Engineer: The target is a DUF4258 domain-containing protein from Methanobacterium, possibly a single domain of it.

Target sequence: MTSPIAHALTRLSECNQNQIEIGPHAKDRMEDRNINENLIYDYLVKKDVSGILQQRKNRFKLFYKQDDSRINHDLIIIIDFENSKEKDIKVVTTYEQSVKVRER

Starting nanobody, numbered sequentially: QVQLQESGGGLVQAGGSLRLSCVASGRLSDSNAVVWFRQAPGKERKFVAAIIKNKKGYAESVKGRFTISRDNAKNTVHLQMNSLKPEDTAVYYCHSYDSKTDDDYWGKGTQVTVSS

Modelled complex:
């Protein structure tokens, strides 16, 4: 029995920025929500995940605690792992979520 | 073959602490993911925490209360569980995944029971 969470964390630990694609839907959502694209790359590549849920076979919801003291919300990044030739990770969407919605 | 053995479980009152250990019988490299899962009666096995290289991850329900760490000299991974709640009651399993061989190993589990 393999662990999808262990696989996801392993692939995240091995990725770099040039292996991450931000999809057009995610870019629209980021613009609407004033989320900087470089922030997404920084979190995926450098930051520890504070929570992780598998939504589908290849899709994961990542929870990140934000470093800015003015932010009382997690940064949520939803990703697909791809079997493409150049990109391993596709960002599906991103948003902020209140810390008291951390259940499941 | 690698065998994983969990220890440190037991009965504890709510608000208390426990420290779980996962000892591997074979050498684990830093490229191995070590993951703690838990399974409450009648429920599916759920992710708790993981460590690989310098990255750590936690389930939302345990963030801030549980800490995972690795002692490479002793070939051991620890899960420090603080501020325990009755809903943390479960059998806790250690799982190791080796990305180089695509092998995975499971321990037999250790019972954690948190009473009110």
């Amino acid at each position: 029995m393999t662990s999808p969470i262990a696989h996801a964390l392993t692939r995240l630990s091995e990725c770099n920025q040039n292996q991450i694609e931000i999809g057009p839907h995610a870019k629209d959502r980021m613009e609407d929500r004033n989320i900087n694209e470089n922030l997404i790359y920084d979190y995926l590549v450098k930051k520890d995940v504070s929570g992780i849920l598998q939504q589908r076979k290849n899709r994961f919801k990542l929870f990140y605690k934000q470093d800015d003291s003015r932010i009382n919300h997690d940064l949520i990044i939803i990703i697909d792992f791809e079997n493409s030739k150049e990109k391993d990770i596709k960002v599906v969407t991103t948003y902020e979520q209140s810390v008291k919605v951390r259940e499941r | 073959q690698v065998q994983l053995q969990e220890s440190g479980g037991g009965l504890v009152q709510a608000g208390g602490s426990l420290r779980l250990s996962c000892v591997a019988s074979g050498r684990l490299s830093d490229s191995n993911a070590v993951v703690w899962f838990r399974q409450a009666p009648g429920k599916e096995r759920k992710f708790v925490a993981a460590i690989i290289k310098n990255k750590k991850g936690y389930a939302e329900s345990v963030k801030g209360r549980f800490t995972i760490s690795r002692d490479n000299a002793k070939n051991t991974v620890h899960l420090q569980m603080n501020s325990l709640k009755p809903e943390d009651t479960a059998v806790y399993y250690c799982h190791s995944y080796d990305s180089k061989t695509d092998d995975d190993y499971w321990g037999k589990g250790t019972q954690v029971t948190v009473s009110s």

Analyst: Every structure and binding outcome here is computed, not measured.

Engineer: In what direction, if any, would arginine in place of the binder's Ile52, with threonine in place of Ser99, move binding?

Analyst: Downward, by prediction. Neither this variant nor the starting design settles into a reliable pose, so contacts cannot explain the drop. The start remains our reference, the best design so far.

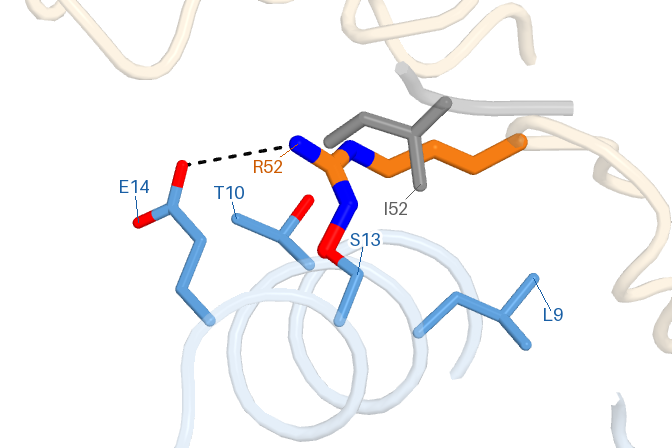
Arginine in place of binder Ile52 near target Leu9, Thr10, Ser13 and Glu14, with the old side chain gray, the new orange and the target blue. These views use one predicted model apiece and draw its polar contacts as dashes; the description keeps to bonds found in a majority of the models.

Engineer: Compare the reference with isoleucine in place of Ala33, in CDR1. Which binds more tightly?

Analyst: The variant, by a wide predicted margin. A credible pose emerges, with Ile33 resting against Ala6 in a target helix. The larger nonpolar side chain probably supplies a foothold that alanine cannot. This becomes the reference.

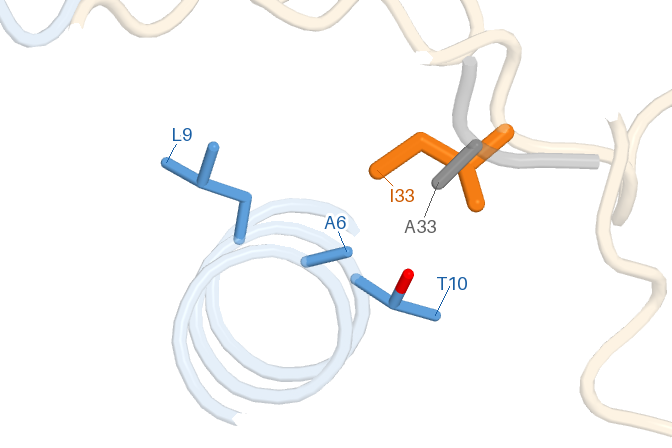
Isoleucine in place of Ala33, with target Ala6, Leu9 and Thr10.

Engineer: How does asparagine in place of Gly57, with glycine in place of Ser99, change binding?

Analyst: It sharply erodes predicted binding. Gly57, in CDR2, only grazes target Leu9 and Val49; asparagine meets Asp48 and Val49 and hydrogen-bonds to the Val49 backbone. But binder Lys55 loses its hold on target Leu12, Leu44 and Lys47, and position 99, in CDR3, loses its hydrogen bond to target Glu14. Either swap could be responsible.

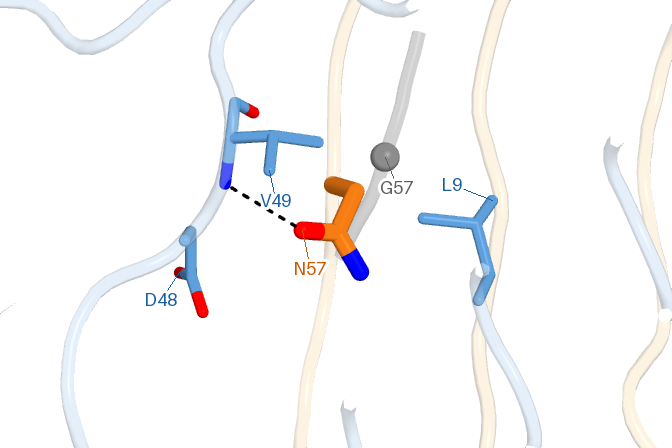
Asparagine in place of Gly57, with target Leu9, Asp48 and Val49.

Engineer: Which way would alanine in place of Gly57 move binding on its own?

Analyst: Downward, in the prediction. The methyl group sits against target Leu9 and Val49, yet binder Lys55 loses contact with target Leu12 and Lys47, and Lys56 stops packing against target Asp48. Even a small side chain here seems to displace its CDR2 neighbours.

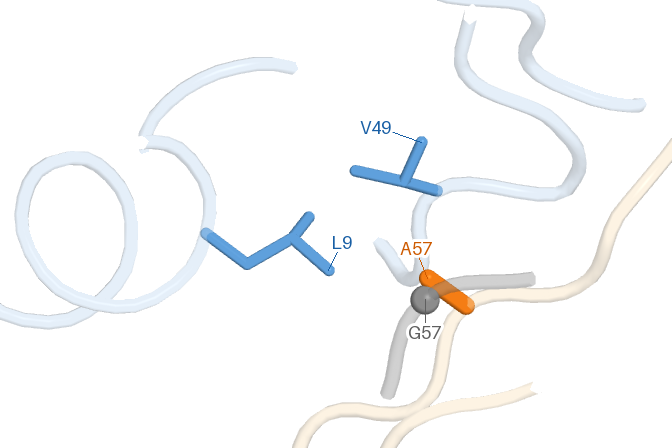
Alanine in place of Gly57, with target Leu9 and Val49.

Engineer: Which binds more tightly, the reference or a variant with aspartate in place of Tyr58 and proline in place of Ser99?

Analyst: The reference is predicted to, by far. Its Tyr58 pairs backbone to backbone with target Val49 and Ile52 and leans on Ser50, while Ser99 bonds to target Glu14. The variant has no dependable pose. Proline might distort CDR3, but the effects cannot be separated.

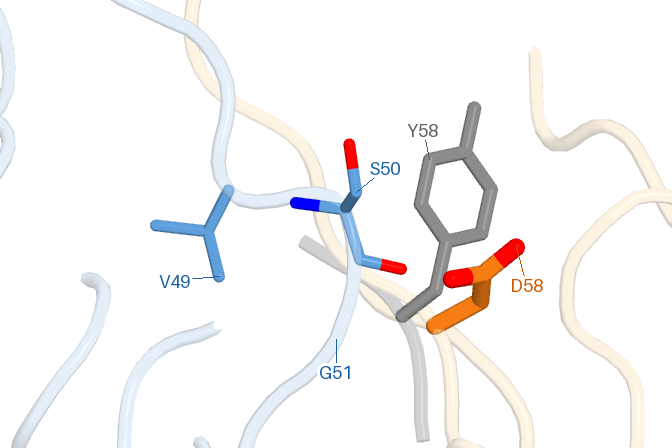
Aspartate in place of Tyr58, with target Val49, Ser50 and Gly51.

Engineer: What does arginine in place of the binder's Ile52 do by itself?

Analyst: It greatly weakens modelled binding. Arginine keeps isoleucine's contacts with target Thr10 and Ser13, adding a hydrogen bond to Ser13 and a salt bridge to Glu14. However, binder Lys55 loses target Leu12 and Lys47, and Lys56 loses a hydrogen bond to Asp48. Fitting the long, charged chain may unsettle the loop.

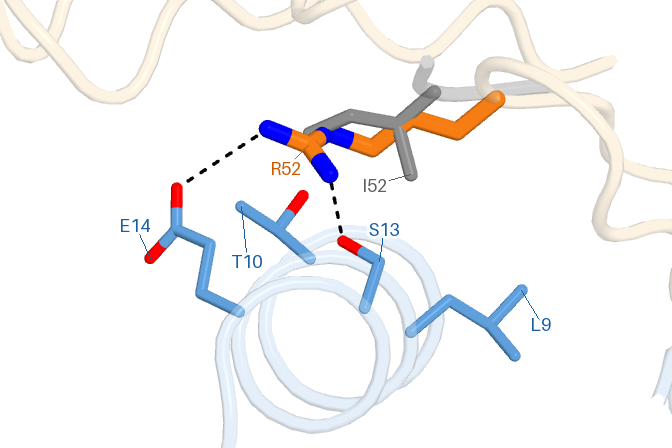
Arginine in place of binder Ile52, with target Leu9, Thr10, Ser13 and Glu14.

Engineer: Where would phenylalanine in place of Tyr58, with tyrosine in place of Asp104, take binding?

Analyst: Down, as computed. Phe58 retains the backbone pairing with target Ile52 but loses Val49 and Ser50. In CDR3, Tyr104 lies against target Met1, giving up aspartate's hydrogen bond to that backbone. The lost hydrogen bonds may matter, though neither swap can be singled out.

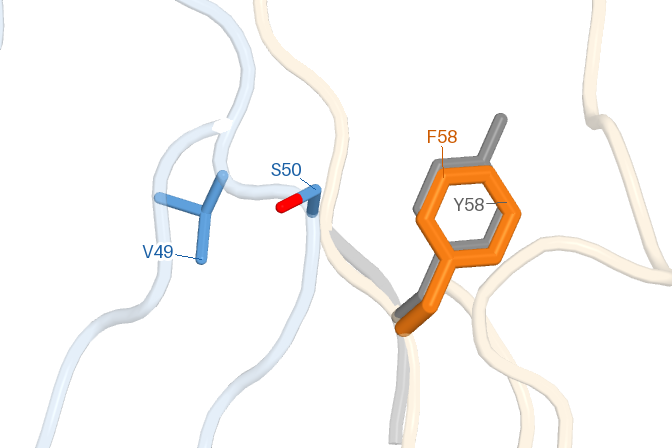
Phenylalanine in place of Tyr58, with target Val49 and Ser50.

Engineer: Compare tryptophan in place of Lys55 with the reference. Which holds the target better?

Analyst: The reference, by a large predicted margin. Lysine lies along target Leu12 and Ser13 and hydrogen-bonds to the backbones of Leu44 and Lys47. Tryptophan keeps that packing and reaches Val45, but loses the bonds, while binder Lys56 and Tyr58 slip from target Asp48 and Ser50. The rigid ring system is probably too bulky.

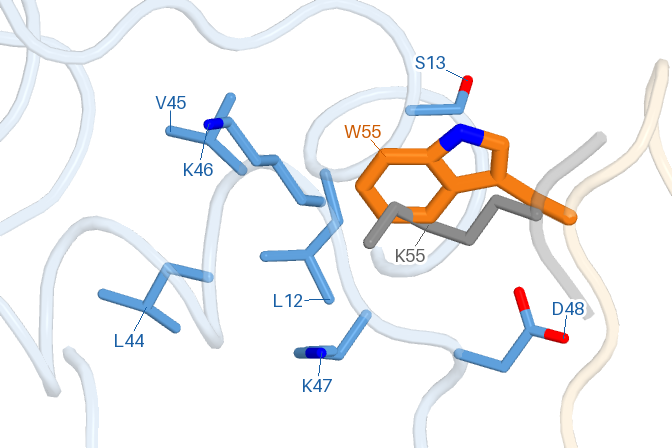
Tryptophan in place of Lys55, with target Leu12, Ser13 and Leu44 through Asp48.

Engineer: How does phenylalanine in place of Ile33 affect binding?

Analyst: It severely erodes predicted binding. Isoleucine fits against target Ala6, whereas phenylalanine leaves no trustworthy pose. With alanine apparently too small and an aromatic ring perhaps too large, this site seems selective about size and shape.

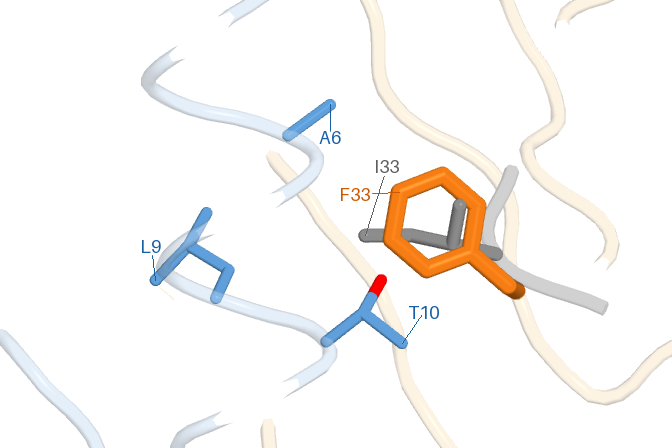
Phenylalanine in place of Ile33, with target Ala6, Leu9 and Thr10.

Engineer: In what direction would tryptophan in place of Tyr97, in CDR3, move binding?

Analyst: Upward, by prediction. Tyrosine covers target Thr2 and His7; tryptophan keeps both and extends to Thr10. Its broader ring likely buries more of the helix surface. The reference now carries Ile33 and Trp97.

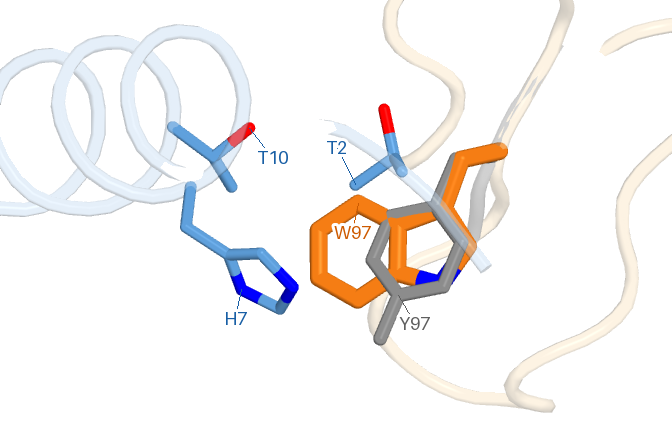
Tryptophan in place of Tyr97, with target Thr2, His7 and Thr10.

Engineer: Which binds more tightly, the reference or a variant with aspartate in place of Val35 and leucine in place of Trp97?

Analyst: The reference is expected to, by a long way. Val35 brushes target Ala6 and Trp97 spans Thr2, His7 and Thr10, but the variant has no convincing pose. Burying a charge near Ala6 could be costly, as could removing the broad ring.

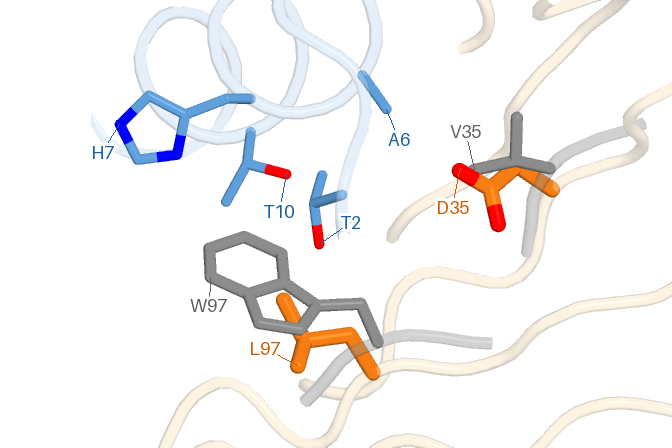
Leucine in place of Trp97 and aspartate in place of Val35, with target Thr2, Ala6, His7 and Thr10.

Engineer: What does glycine in place of Ser99 do alone?

Analyst: It lowers predicted binding. Serine only lightly touches target Thr10 and Glu14 in this reference, and glycine makes no consistent contact. That small loss may not explain everything; glycine could also loosen CDR3.

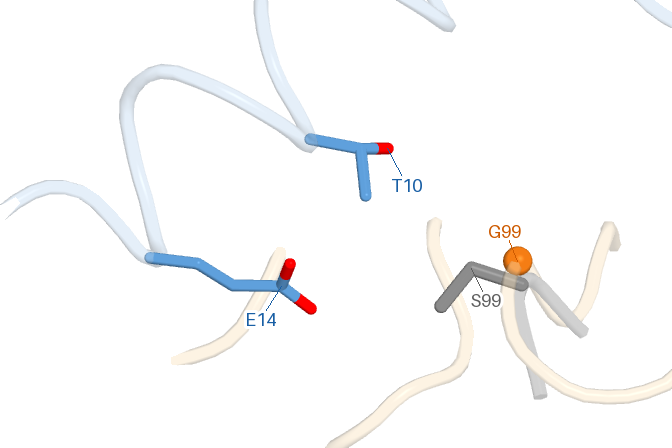
Glycine in place of Ser99, with target Thr10 and Glu14.

Engineer: Which way would glutamate in place of Asp104 move binding?

Analyst: Neither way; predicted binding stays about level. Both acids hydrogen-bond to the backbone of target Met1, and glutamate's added packing there brings no evident benefit. Asp104 stays.

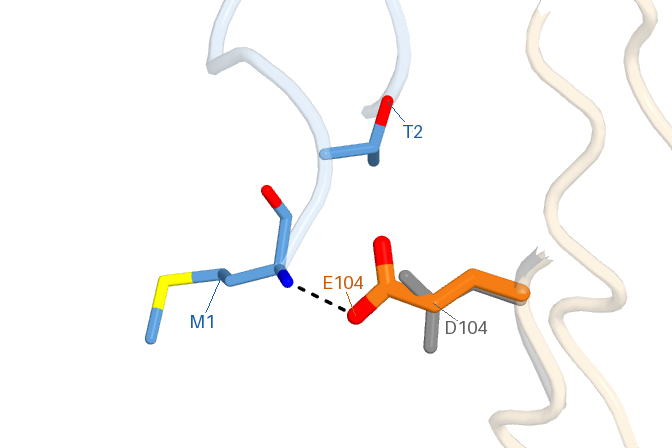
Glutamate in place of Asp104, with target Met1 and Thr2.

Engineer: Compare the reference with arginine in place of Lys55 plus aspartate in place of Tyr58. Which is tighter?

Analyst: Neither; they look equivalent in the prediction, so the reference stands. Arginine keeps the bonds to the target's Leu44 and Lys47 backbones, adds Val45, and trades packing on Leu12 and Ser13 for Lys46. Asp58 loses target Ser50 but preserves the pairing with Val49 and Ile52. That pairing evidently needs no ring, though the swaps might offset each other.

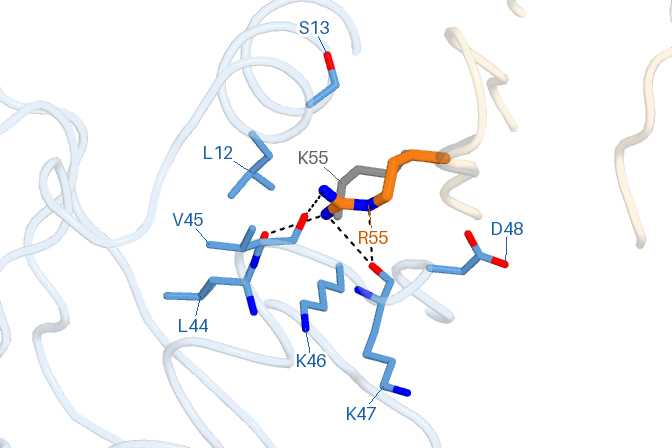
Arginine in place of Lys55, with target Leu12, Ser13 and Leu44 through Asp48.

Engineer: How does arginine in place of Lys53, with leucine in place of Lys55, change binding?

Analyst: It boosts predicted binding. Lys53, in CDR2, has no stable contact, whereas arginine hydrogen-bonds to target Ser13 and forms a salt bridge with Glu14. Leucine gives up lysine's bonds to the target backbone but nestles against Leu9, Leu12, Ser13 and Asp48. Charge pairing and nonpolar burial may each help, and neither is isolated. Both swaps join the reference.

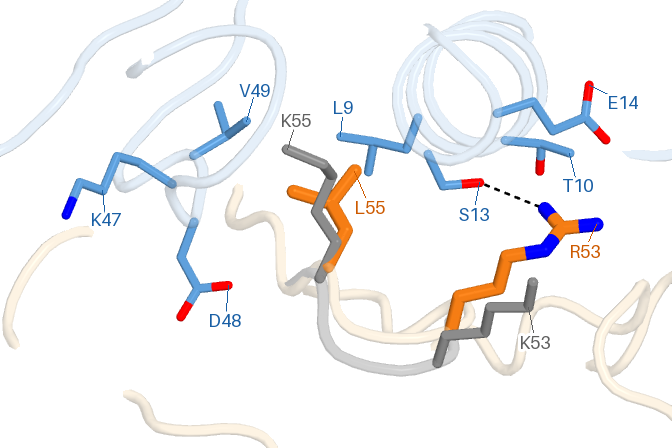
Leucine in place of Lys55 and arginine in place of Lys53, with target Leu9, Thr10, Ser13, Glu14 and Lys47 through Val49.

Engineer: In what direction would alanine in place of Gly57, with glutamate in place of Asp104, move binding?

Analyst: Downward, as modelled. Alanine presses on target Leu9 and Val49, and glutamate turns a faint touch on Met1 into packing and a hydrogen bond. Meanwhile binder Ile52, Leu55 and His95 lose their respective contacts with target Thr10, Asp48 and Thr2. The earlier single swaps make alanine the likelier cause.

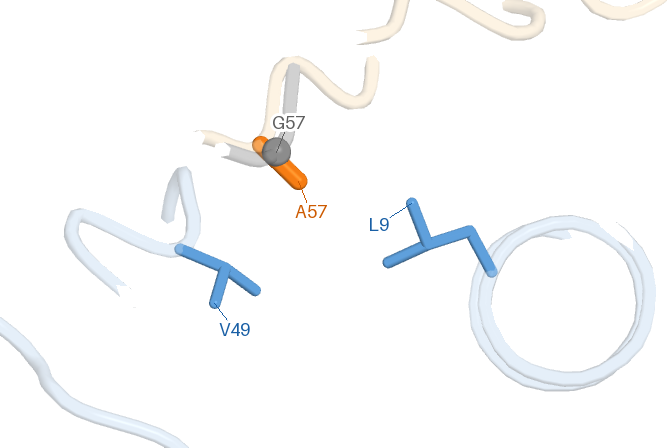
Alanine in place of Gly57, with target Leu9 and Val49.

Engineer: Which binds more tightly, the reference or arginine in place of Lys56?

Analyst: Neither has a predicted edge, so Lys56 stays. Both pack against target Asp48 and use their backbone to bond with Asp48 and Val49. Arginine adds a salt bridge to Asp48, perhaps too exposed to water to contribute much.

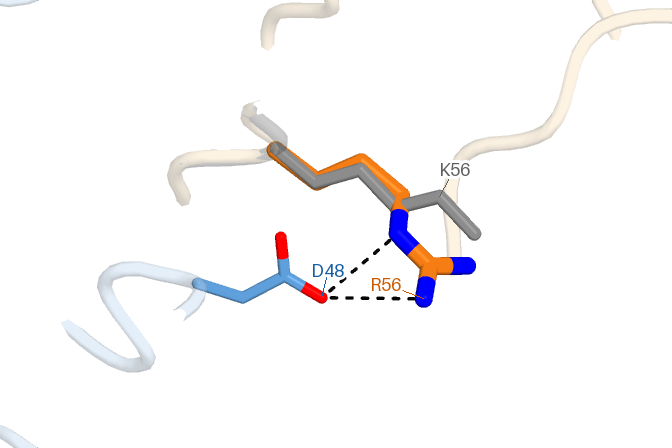
Arginine in place of Lys56, with target Asp48.

Engineer: What does alanine in place of Gly57 do alone in this reference?

Analyst: It reduces predicted binding. Alanine again turns glancing contact with target Leu9 and Val49 into packing. Binder Ile33 and Phe47 gain contacts, but His95 loses its bond to target Thr2, and Trp97 and Asp102 lose Met1. The methyl may tilt the nanobody away from the target's N-terminus.

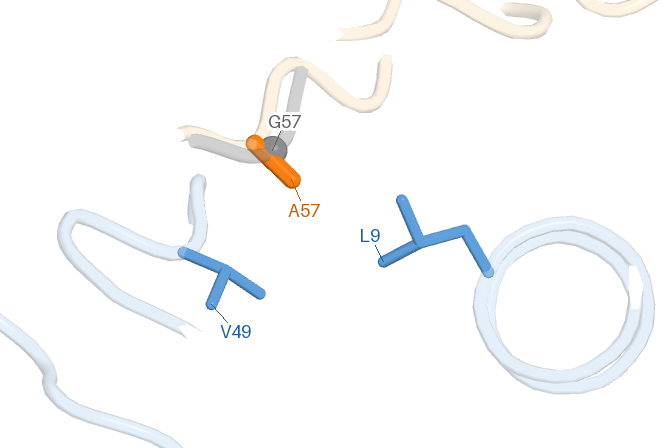
Alanine in place of Gly57, with target Leu9 and Val49.

Engineer: Which design is best overall?

Analyst: The one carrying Ile33, Arg53, Leu55 and Trp97. It has a confidently modelled interface and is predicted to bind far better than the start.

Its sequence: QVQLQESGGGLVQAGGSLRLSCVASGRLSDSNIVVWFRQAPGKERKFVAAIIRNLKGYAESVKGRFTISRDNAKNTVHLQMNSLKPEDTAVYYCHSWDSKTDDDYWGKGTQVTVSS

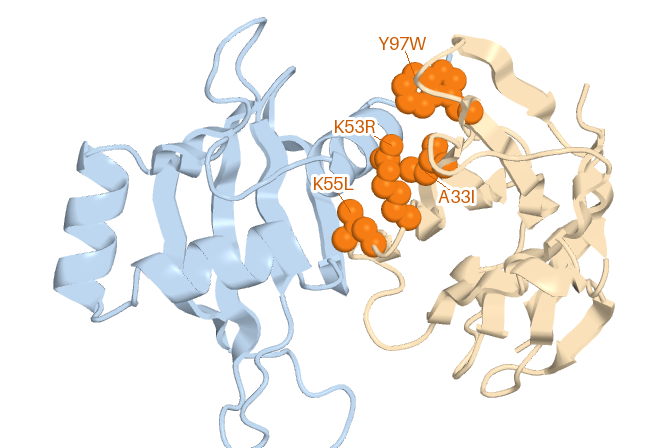
The final complex, with the target pale blue, the binder pale orange and side chains that differ from the start as orange spheres.

Engineer: What does this target want from a binder?

Analyst: The predictions favor well-fitted coverage of its N-terminal helix. That means a medium, branched nonpolar residue at binder position 33 against Ala6, a broad aromatic at 97 over Thr2, His7 and Thr10, and isoleucine at 52 against Thr10 and Ser13. They also favor Arg53, reaching target Glu14, together with Leu55 against Leu9 and Leu12.

Binder positions 56 and 58 grip the target's Asp48 to Ile52 stretch largely through backbone bonds, with some freedom in side chain, while 57 does best as glycine. From the framework, Phe37 meets target Ser3, Phe47 meets Ile5 and Leu9, Glu60 meets Leu53 and Phe63, and Lys63 pairs with Asp74. Binder His95 and Asp102 hold the target's N-terminus, although these supporting positions go untested.

The predictions argue against bulky aromatics at 33 or 55, arginine at 52, a side chain at 57 and glycine at 99. An added contact, even a salt bridge, is a poor bargain when it comes with losses across the rest of the interface.